# Designing a minibinder for a Xanthomonadales PepSY domain-containing protein

Target sequence: MFKAMTLAALLSAVGPVLATEPQRVAFTSIGKARIGMSERTLVRALGAPLTHVAAEVEEEGCFYASGRDLPQGVGLMMIDGRLARIDVSEGGVPTMSGAEVGTSEAKLKQLYGTRLIQQPHAYTGQEGHYLTVQSDDGRYGIRFETDGAWVTSFYAGTAKSIQYIEGCQ

Starting binder: MTRRERRRYRILSAILEPLYKILKALIRALFRSGDPGEIAELQRQVRETRREFREAKRERRALQ

Predicted starting complex, target first:
């Protein structure tokens, strides 16, 4: 009785992690990173350099970058030197409407309603889907990939860039 | 599509699915890595996996 309660209170002091709101993905942004920014502008906005991480040698004008100031599981697709798409492969990074990796298809349909367009997934058999919502002007979108029950990844960006389901070609 | 073409389409689809999943996993690992040597090896694996994927995808597309 004398010290167990005090110890439990001290163990609960993980405040810095709990005090930080998650960065949310909009049609055109995550935090200070916005679709259309050059790498130089992104580095300035994020306050840290980007690491080039995938496929740039083989894909003309297209590569992935990562940065320490982005949430875990977030990658930036750069096309012709500008941010085109934000890729999310882990939970804990929601869209503005609250969808994330691990959200059910039923919940997605609840969050986005009739704006959400479902299509069969090209590569995951009959069970996987693409579920896509467009911005009002149709220039941007968010595509969710599912296993038939749950979101496994999603990406937000220009209408053209979200068609690259394999990533940089 | 003939019976033989449908069978080949299913075989190619069975090949494409794991290749797609491997490619996604490799790109996810690249987003998590901070080690230059690991990044270089993952990039090599991405290039090889994507080459195999594109070959199978191209063949499957030709059946449609």
């Amino acid at each position: 009785m004398f010290k167990a309660m005090t110890l439990a209170a001290l163990l609960s002091a993980v405040g810095p992690v709990l005090a930080t709101e998650p960065q949310r993905v909009a049609f055109t942004s995550i935090g200070k990173a916005r679709i259309g920014m050059s790498e130089r502008t992104l580095v300035r906005a994020l306050g840290a350099p980007l690491t080039h991480v995938a496929a740039e040698v083989e894909e003309e004008g297209c590569f992935y970058a990562s940065g320490r100031d982005l949430p875990q599981g977030v990658g930036l697709m750069m096309i012709d030197g500008r941010l085109a798409r934000i890729d999310v492969s882990e939970g804990g990074v929601p869209t503005m409407s609250g969808a994330e990796v691990g959200t059910s298809e039923a919940k997605l349909k609840q969050l986005y309603g009739t704006r959400l367009i479902q299509q069969p997934h090209a590569y995951t058999g009959q069970e996987g889907h693409y579920l896509t919502v467009q911005s009002d002007d149709g220039r941007y979108g968010i595509r969710f990939e599912t296993d038939g029950a749950w979101v496994t990844s999603f990406y937000a960006g220009t209408a053209k860039s979200i068609q690259y389901i394999e990533g940089c070609q | 599509m003939t019976r033989r073409e449908r069978r080949r389409y299913r075989i190619l689809s069975a090949i494409l699915e794991p290749l797609y999943k491997i490619l996604k996993a490799l790109i996810r690992a690249l987003f998590r890595s901070g080690d230059p040597g690991e990044i270089a090896e993952l990039q090599r694996q991405v290039r090889e996996t994507r080459r195999e994927f594109r070959e199978a995808k191209r063949e499957r597309r030709a059946l449609q």

All structures and binding changes here are computed predictions, not measurements.

## The binder's first helix and the target's acidic residues

Problem: In binder helix 1, Tyr20 rests on target His121 and Tyr123 and hydrogen-bonds to Glu145 and the Ile165 backbone. Binder Arg28 salt-bridges target Glu90, and binder Leu30 touches target Val53 and Ala54. Does Y20W + R28N + L30I sacrifice binding strength?

Solution: Yes, predicted strength falls, so the starting design remains the incumbent. Trp20 still packs but loses the tyrosine's hydrogen bonds, Asn28 offers Glu90 only a neutral hydrogen bond, and Ile30 misses Ala54. Any of these could contribute.

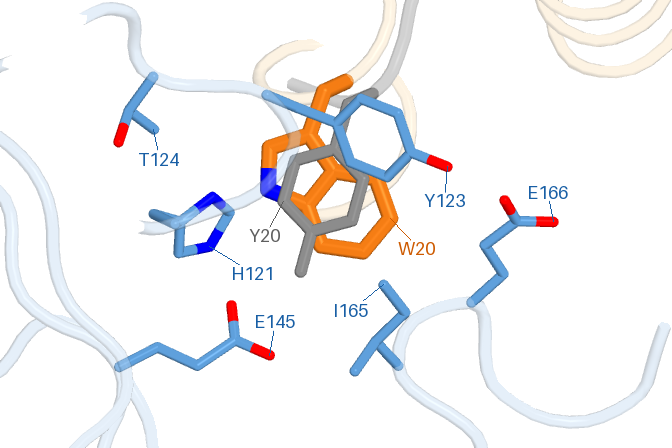
Y20W beside target His121, Tyr123 and Glu145, with the old side chain gray, the new one orange and target residues blue. Only one of the repeated predictions is pictured each time, with dashes for its possible hydrogen bonds; the text counts only contacts that most of the models share.

Problem: Binder Lys24 bonds to target Glu145 and Ser153. In helix 2, Ile39 grazes target Val53 and Arg60 hydrogen-bonds to the target's Ala122 backbone. Can I order K24R + I39L + R60E without worrying about losing binding?

Solution: No, predicted binding drops sharply. The variant has no reliable placement on the target, so the cause is unclear, though Glu60 could not donate the arginine's hydrogen bond.

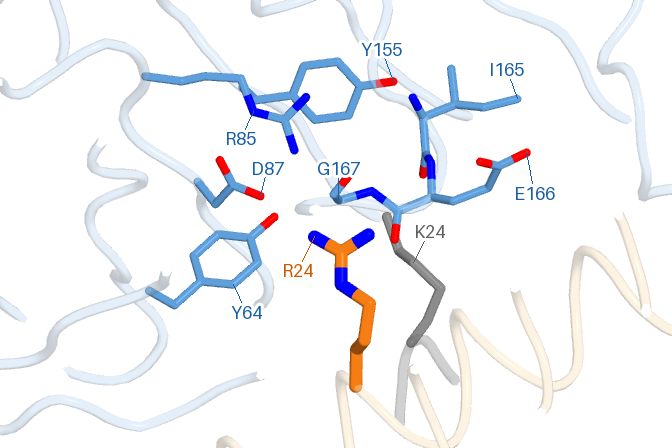
K24R overlaid on the incumbent's pose, near target Arg85 and Asp87.

Problem: Binder Tyr20 bonds to target Glu145, Arg32 salt-bridges target Glu90, and Arg54 only brushes target Gln169. How would you describe the impact of Y20F + R32Y + R54M on binding?

Solution: Strongly negative, by prediction, with no dependable complex. Phenylalanine keeps the ring but lacks the hydroxyl, and Tyr32 is uncharged, so the binder may lose its hold on both glutamates.

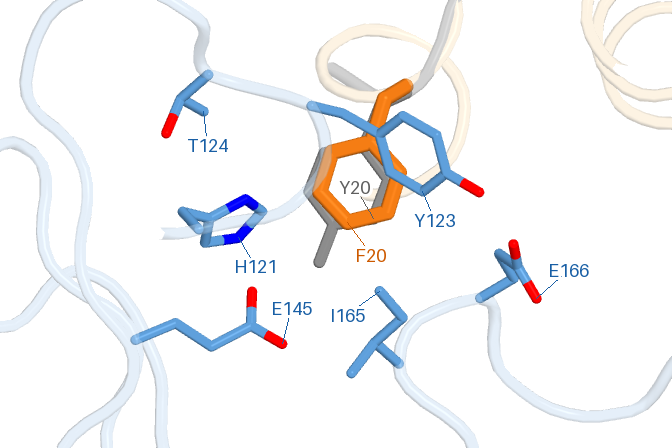
Y20F with target His121, Tyr123 and Glu145.

Problem: Binder Arg32 pairs with target Glu90. In helix 2, Arg47 has no lasting partner, while Phe53 lies against target Tyr123 and Glu166. Say what R32Q + R47A + F53K does to the interaction.

Solution: It loosens the modelled interaction greatly, leaving the binder's position uncertain. Losing the salt bridge, the aromatic packing or both could be responsible.

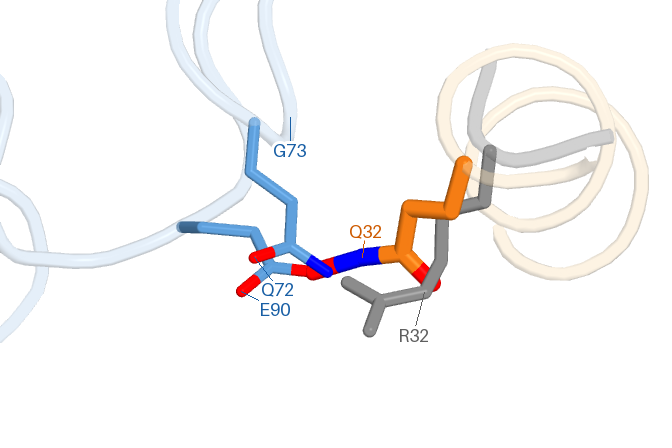
R32Q near target Gln72, Gly73 and Glu90.

## The target's loops at Ala54 and Tyr123

Problem: Binder Leu30 covers target Val53 and Ala54, and binder Arg60 reaches the target's Ala122 backbone. True or false: L30A + R60K would outperform the incumbent.

Solution: False, it is predicted to underperform. Ala30 reaches only Val53, Lys60 finds no regular partner, and binder Leu16 leaves target Tyr123. Binder Arg54 gains a hydrogen bond to target Gln169, apparently too little to compensate for the shorter side chains.

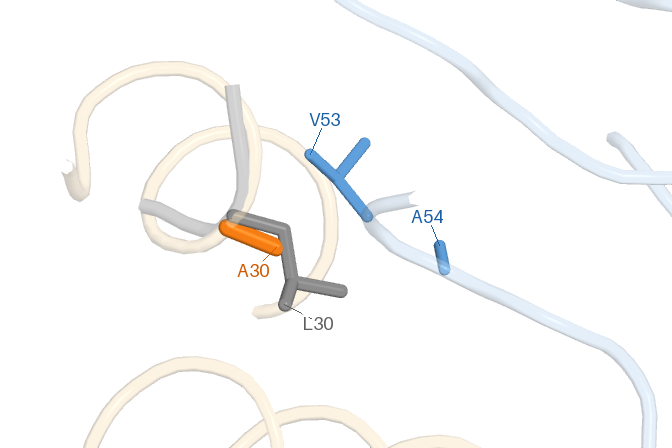
L30A beside target Val53 and Ala54.

Problem: Binder Glu17 lies against target Tyr123 and Thr124, Ile27 against target Tyr64, and Arg60 bonds to target Ala122. My supervisor asks: is E17L + I27V + R60E a better binder than the incumbent?

Solution: No, it is predicted to be much poorer, and no trustworthy pose emerges. Both variants with R60E fare this way, which casts suspicion on that charge reversal without isolating it.

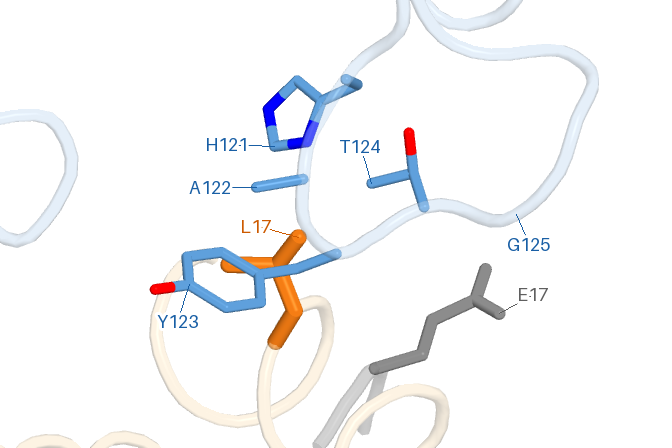
E17L overlaid on the incumbent's pose, near target Tyr123 and Thr124.

Problem: Binder Tyr20 sits against target His121 and Tyr123, Arg32 pairs with target Glu90, and Arg47 has no consistent contact. Does Y20G + R32I + R47W sacrifice binding strength?

Solution: Yes, heavily, according to the prediction, which cannot settle on a pose. Glycine removes the whole ring and tends to destabilize helices, while isoleucine cannot form a salt bridge. Either may matter.

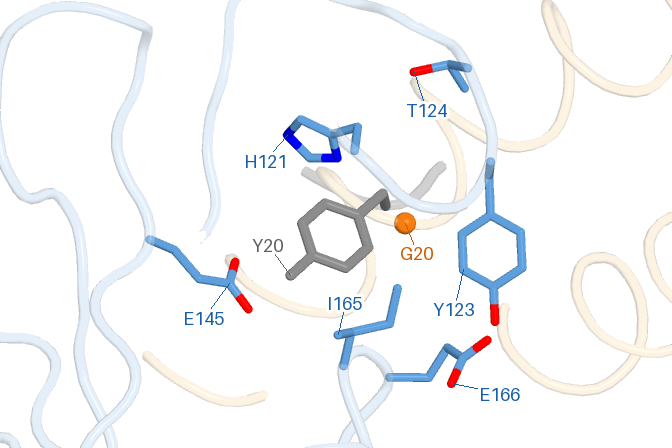
Y20G with target His121, Tyr123 and Glu145.

Problem: Binder Glu17 touches target Tyr123 and Thr124, and binder Lys24 bonds to target Glu145 and Ser153. Can I order E17Q + K24R without worrying about losing binding?

Solution: No, binding is expected to drop. Gln17 keeps its packing and adds a hydrogen bond to the Thr124 backbone. Arg24 switches to target Asp87 but comes close to target Arg85, and repulsion between the arginines may outweigh the gain.

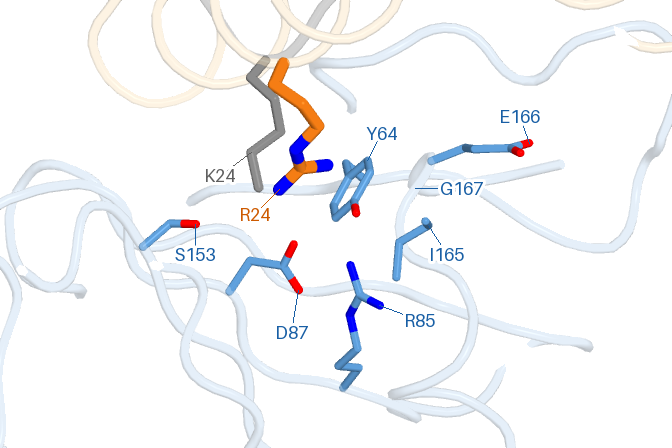
K24R near target Arg85, Asp87 and Ser153.

## The target's C-terminal tail and Ser89 loop

Problem: Binder Pro18, in helix 1, and Val46, in helix 2, have no stable target contacts. Binder Arg50 leans on target Gln169. How would you describe the impact of P18T + V46M + R50Y on binding?

Solution: Positive, by prediction, and this variant becomes the incumbent. Tyr50 packs against target Cys168 and Gln169 and hydrogen-bonds to the Glu166 and Cys168 backbones, which may secure the tail. Thr18 and Met46 make no regular contact, but removing a proline could also steady helix 1.

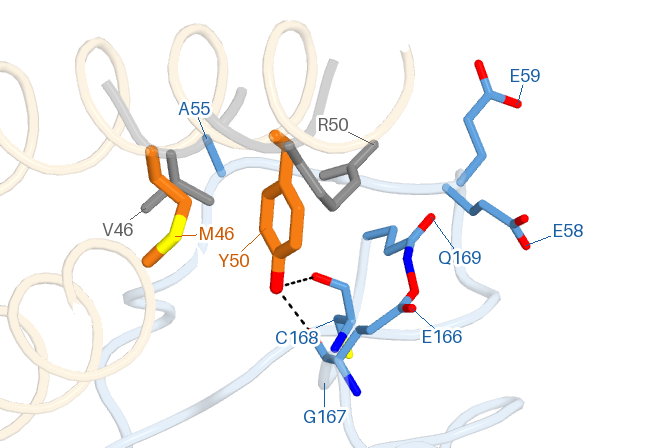
R50Y and V46M with target Glu166, Cys168 and Gln169.

Problem: Binder Glu17 rests on target Tyr123 and Thr124, Ile27 now just grazes target Tyr64, and Arg28 touches target Ser89 and salt-bridges Glu90. Say what E17T + I27V + R28F does to the interaction.

Solution: It loosens the predicted interaction. Thr17 bonds to the Tyr123 backbone but leaves Thr124, Val27 packs against Tyr64, and Phe28 lies on target Ser89 and Ser153 without reaching Glu90. Binder Tyr50 also loses its bond to the target's Glu166 backbone. With gains and losses mixed, no single cause stands out.

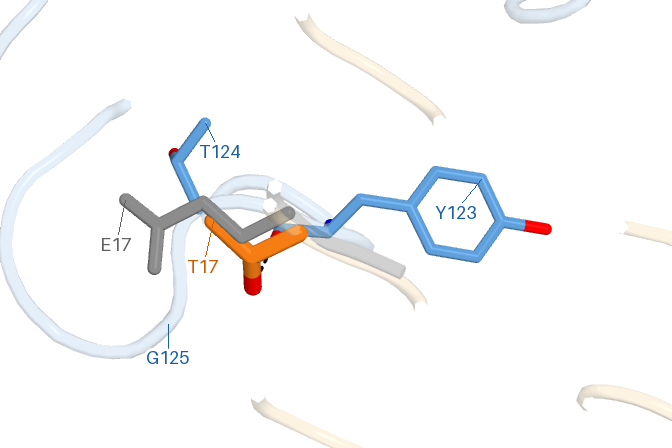
E17T beside target Tyr123, Thr124 and Gly125.

Problem: Binder Leu16 touches target Tyr123, Arg28 meets target Ser89 and Glu90, and Ile39 skims target Thr51 and Val53. True or false: L16V + R28L + I39P would outperform the incumbent.

Solution: False, it is predicted to underperform badly, with no credible docked position. Proline may disturb helix 2, and valine is a poorer helix former than leucine, so the trouble could lie in the binder's own fold.

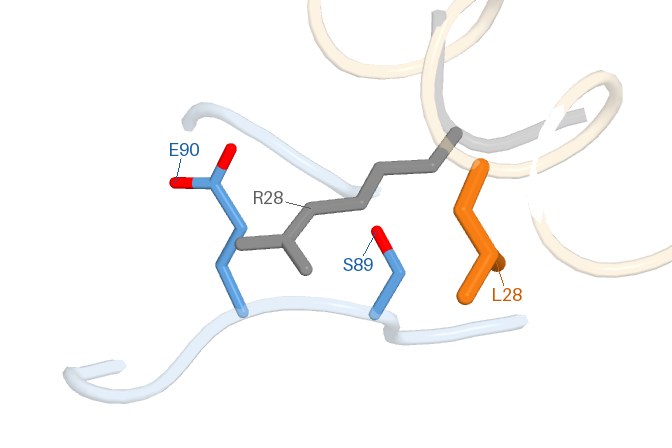
R28L beside target Ser89 and Glu90.

## The target's Val53 strand and Glu166

Problem: Binder Arg10 has no persistent partner, Arg28 salt-bridges target Glu90, and Leu30 now touches only target Val53. My supervisor asks: is R10D + R28A + L30Q a better binder than the incumbent?

Solution: Yes, it is the better binder by prediction, and all three swaps carry forward. Gln30 packs on target Val53 and Ala54 and hydrogen-bonds to the Ala54 backbone. Binder Ile27 and Met46 also meet Ala54, and binder Gln43 shifts its bond from target Val53 to Ala55. This closer fit probably helps. Asp10 stays clear of the target and Ala28 only brushes target Ser89, so the Arg28 salt bridge is dispensable here.

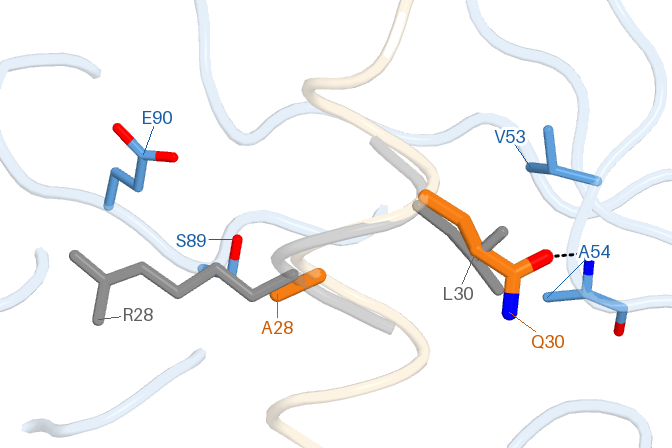
L30Q and R28A with target Val53, Ala54, Ser89 and Glu90.

Problem: Binder Ser13 grazes target Tyr123, Gln30 bonds to the target's Ala54 backbone, and Ile39 rests on target Val53. Does S13T + Q30I + I39R sacrifice binding strength?

Solution: Yes, a great deal of predicted strength is lost. Ile30 keeps only Val53, Arg39 moves to target Thr51, and Thr13 has no regular contact. Binder Ile27 also leaves Ala54, suggesting that the fit around this loop unravels without the glutamine's amide.

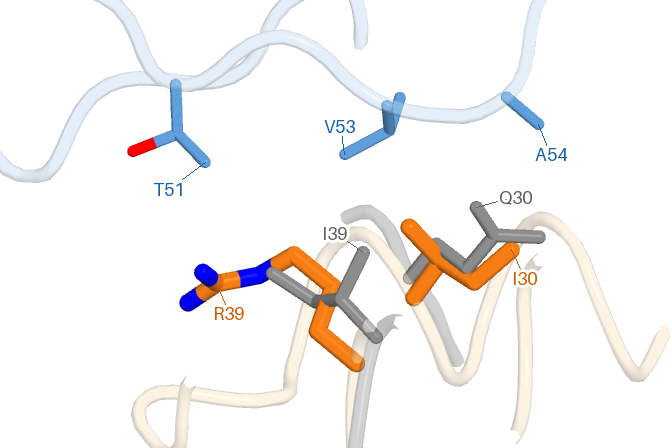
Q30I and I39R with target Thr51, Val53 and Ala54.

Problem: Binder Tyr20 hydrogen-bonds to target Glu145 and Ile165, and binder Gln30 to target Ala54. Can I order Y20W + Q30A without worrying about losing binding?

Solution: No, expect a steep drop in computed binding. Trp20 still lies on target His121 and Tyr123, and Ala30 on target Val53, but neither hydrogen-bonds. Binder Ile27 leaves Ala54, and binder Gln43 leaves target Ala55 for His52 and Val53. Packing alone seems a poor substitute for these polar contacts.

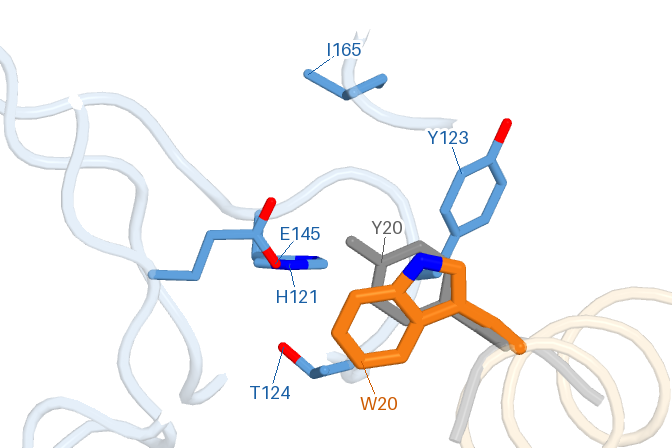
Y20W near target His121, Tyr123, Glu145 and Ile165.

Problem: Binder Glu17 touches target Tyr123 and Thr124, Gln43 bonds to the target's Ala54 and Ala55 backbones, and Lys57 touches target Tyr123 and salt-bridges Glu166. How would you describe the impact of E17W + Q43F + K57I on binding?

Solution: Very negative, as modelled. Trp17 spreads over target His121, Thr124 and Asp147, and Phe43 covers Ala54 through Glu56, but Ile57 hardly reaches its partners. The new aromatic packing probably cannot repay the lost backbone bonds and salt bridge.

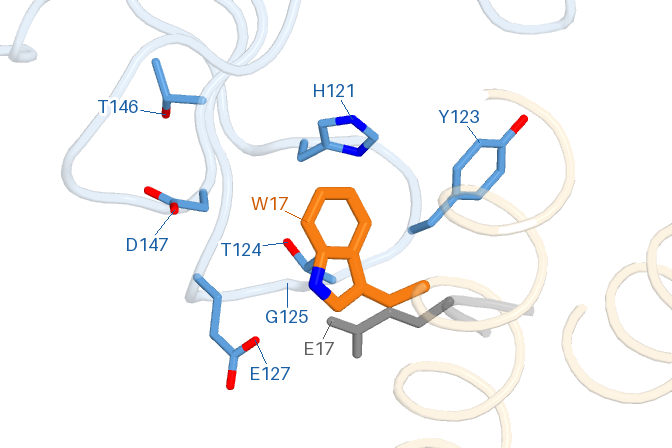
E17W near target His121, Thr124 and Asp147.

Problem: Binder Phe31 nestles among target Val53, Tyr64, Val74, Gly75 and Asp87, while binder Lys57 pairs with target Glu166. Say what F31Q + K57L does to the interaction.

Solution: It loosens the predicted interaction severely, and the binder has no clear resting place. Glutamine likely suits that largely nonpolar patch poorly, and leucine cannot pair with a glutamate. Their separate effects are unknown.

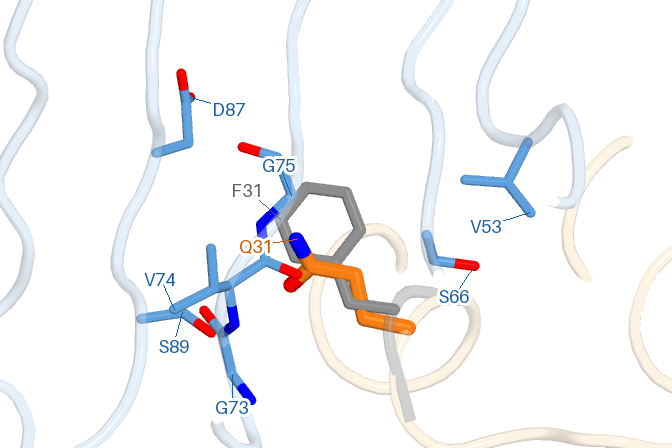
F31Q overlaid on the incumbent's pose, among target Val53, Val74, Gly75 and Asp87.

Problem: Binder Lys24 salt-bridges target Glu145 and hydrogen-bonds to Ser153, and binder Met46 rests on target Ala54. True or false: K24Q + M46Q would outperform the incumbent.

Solution: True, it is predicted to outperform it and becomes the incumbent. Gln46 keeps the packing and adds a hydrogen bond to the Ala54 backbone, a plausible source of the gain. Gln24 has no lasting contact, so the lysine's bonds are not essential, and dropping a positive charge near target Arg85 might even help.

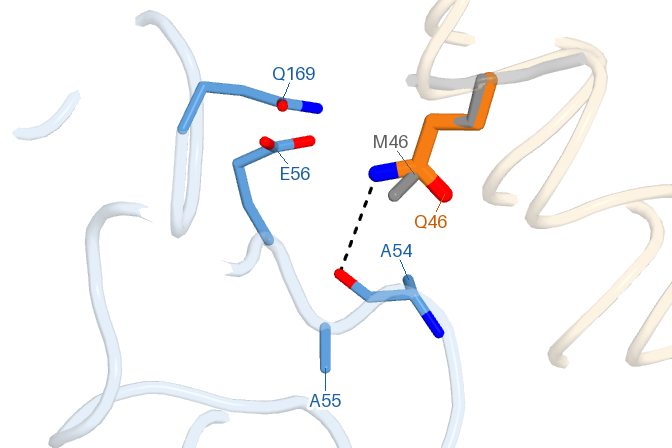
M46Q beside target Ala54, Ala55 and Glu56.

Problem: Binder Phe53 lies against target Tyr123 and Glu166, and binder Arg54 now salt-bridges target Glu58. My supervisor asks: is F53D + R54Q a better binder than the incumbent?

Solution: No, it is a poorer binder by prediction. Asp53 puts a negative charge beside Glu166, Gln54 loses Glu58, and binder Tyr50 loses its bond to Glu166. This acidic area probably disfavors the shift toward negative charge.

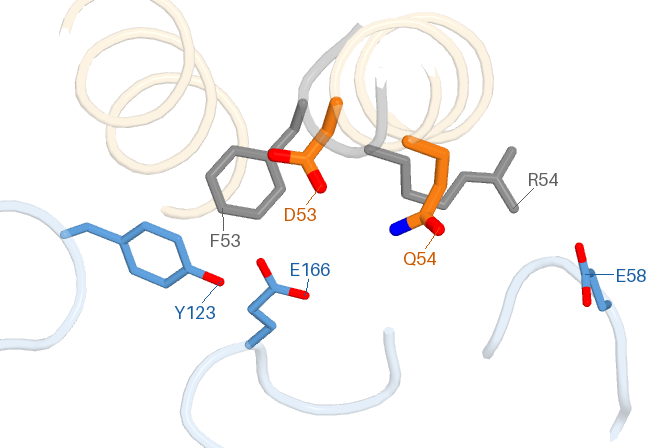
F53D and R54Q with target Glu58, Tyr123 and Glu166.

Problem: Binder Glu17 touches target Thr124, Arg32 lies on target Gln72 and salt-bridges Glu90, and Arg47 brushes target Glu56. Does E17D + R32D + R47G sacrifice binding strength?

Solution: Yes, the predicted loss is large, and no pose is convincing. Asp32 could repel Glu90, and Gly47 may weaken helix 2.

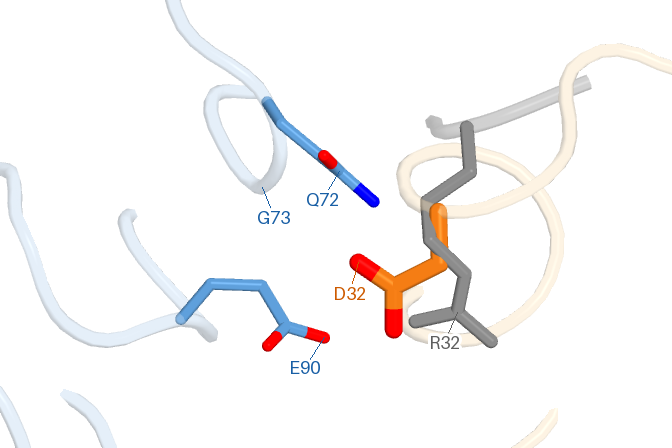
R32D near target Gln72, Gly73 and Glu90.

## What the target wants

The best design is the K24Q + M46Q variant, predicted to bind far better than the start and with a confidently modelled interface. In all, it carries R10D + P18T + K24Q + R28A + L30Q + V46Q + R50Y.

Final binder: MTRRERRRYDILSAILETLYKILQALIAAQFRSGDPGEIAELQRQQRETYREFREAKRERRALQ

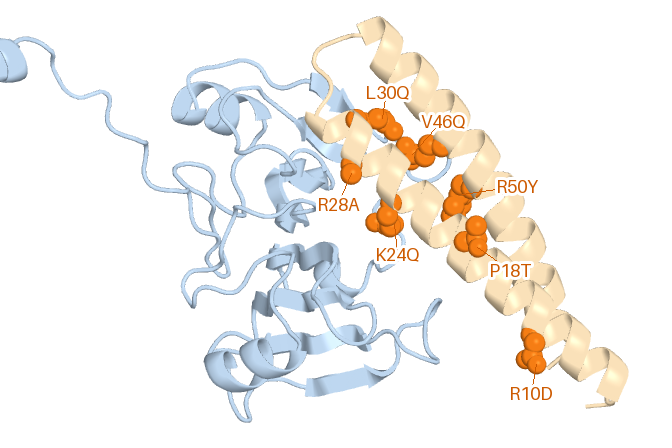
The final complex, with the target pale blue, the binder pale orange and side chains that differ from the start as orange spheres.

Because every variant combines swaps, these preferences are inferences. The predictions favor glutamines at binder positions 30, 43 and 46, where their amides hydrogen-bond to the target backbone at Ala54 and Ala55. Binder Ile27 and Ile39 add nonpolar packing nearby.

They also favor aromatic side chains on the binder: Phe31 in the patch around target Val53, Tyr64 and Val74, Phe53 against target Tyr123, and Tyr50 along the target's tail. Binder position 20 does best as tyrosine, with its ring on target His121 and Tyr123 and its hydroxyl available to Glu145.

Positive charge is favored where binder Arg32, Arg54 and Lys57 meet target Glu90, Glu58 and Glu166, respectively. Binder positions 24 and 28 can do without it, as glutamine and alanine, and no tested replacement for binder Glu17 or Arg60 appears in an improved variant.

The predictions argue against acidic side chains facing the target's glutamates, arginine at binder position 24, proline or glycine within the helices, and trading the hydrogen bonds at binder positions 20, 30 and 43 for packing alone.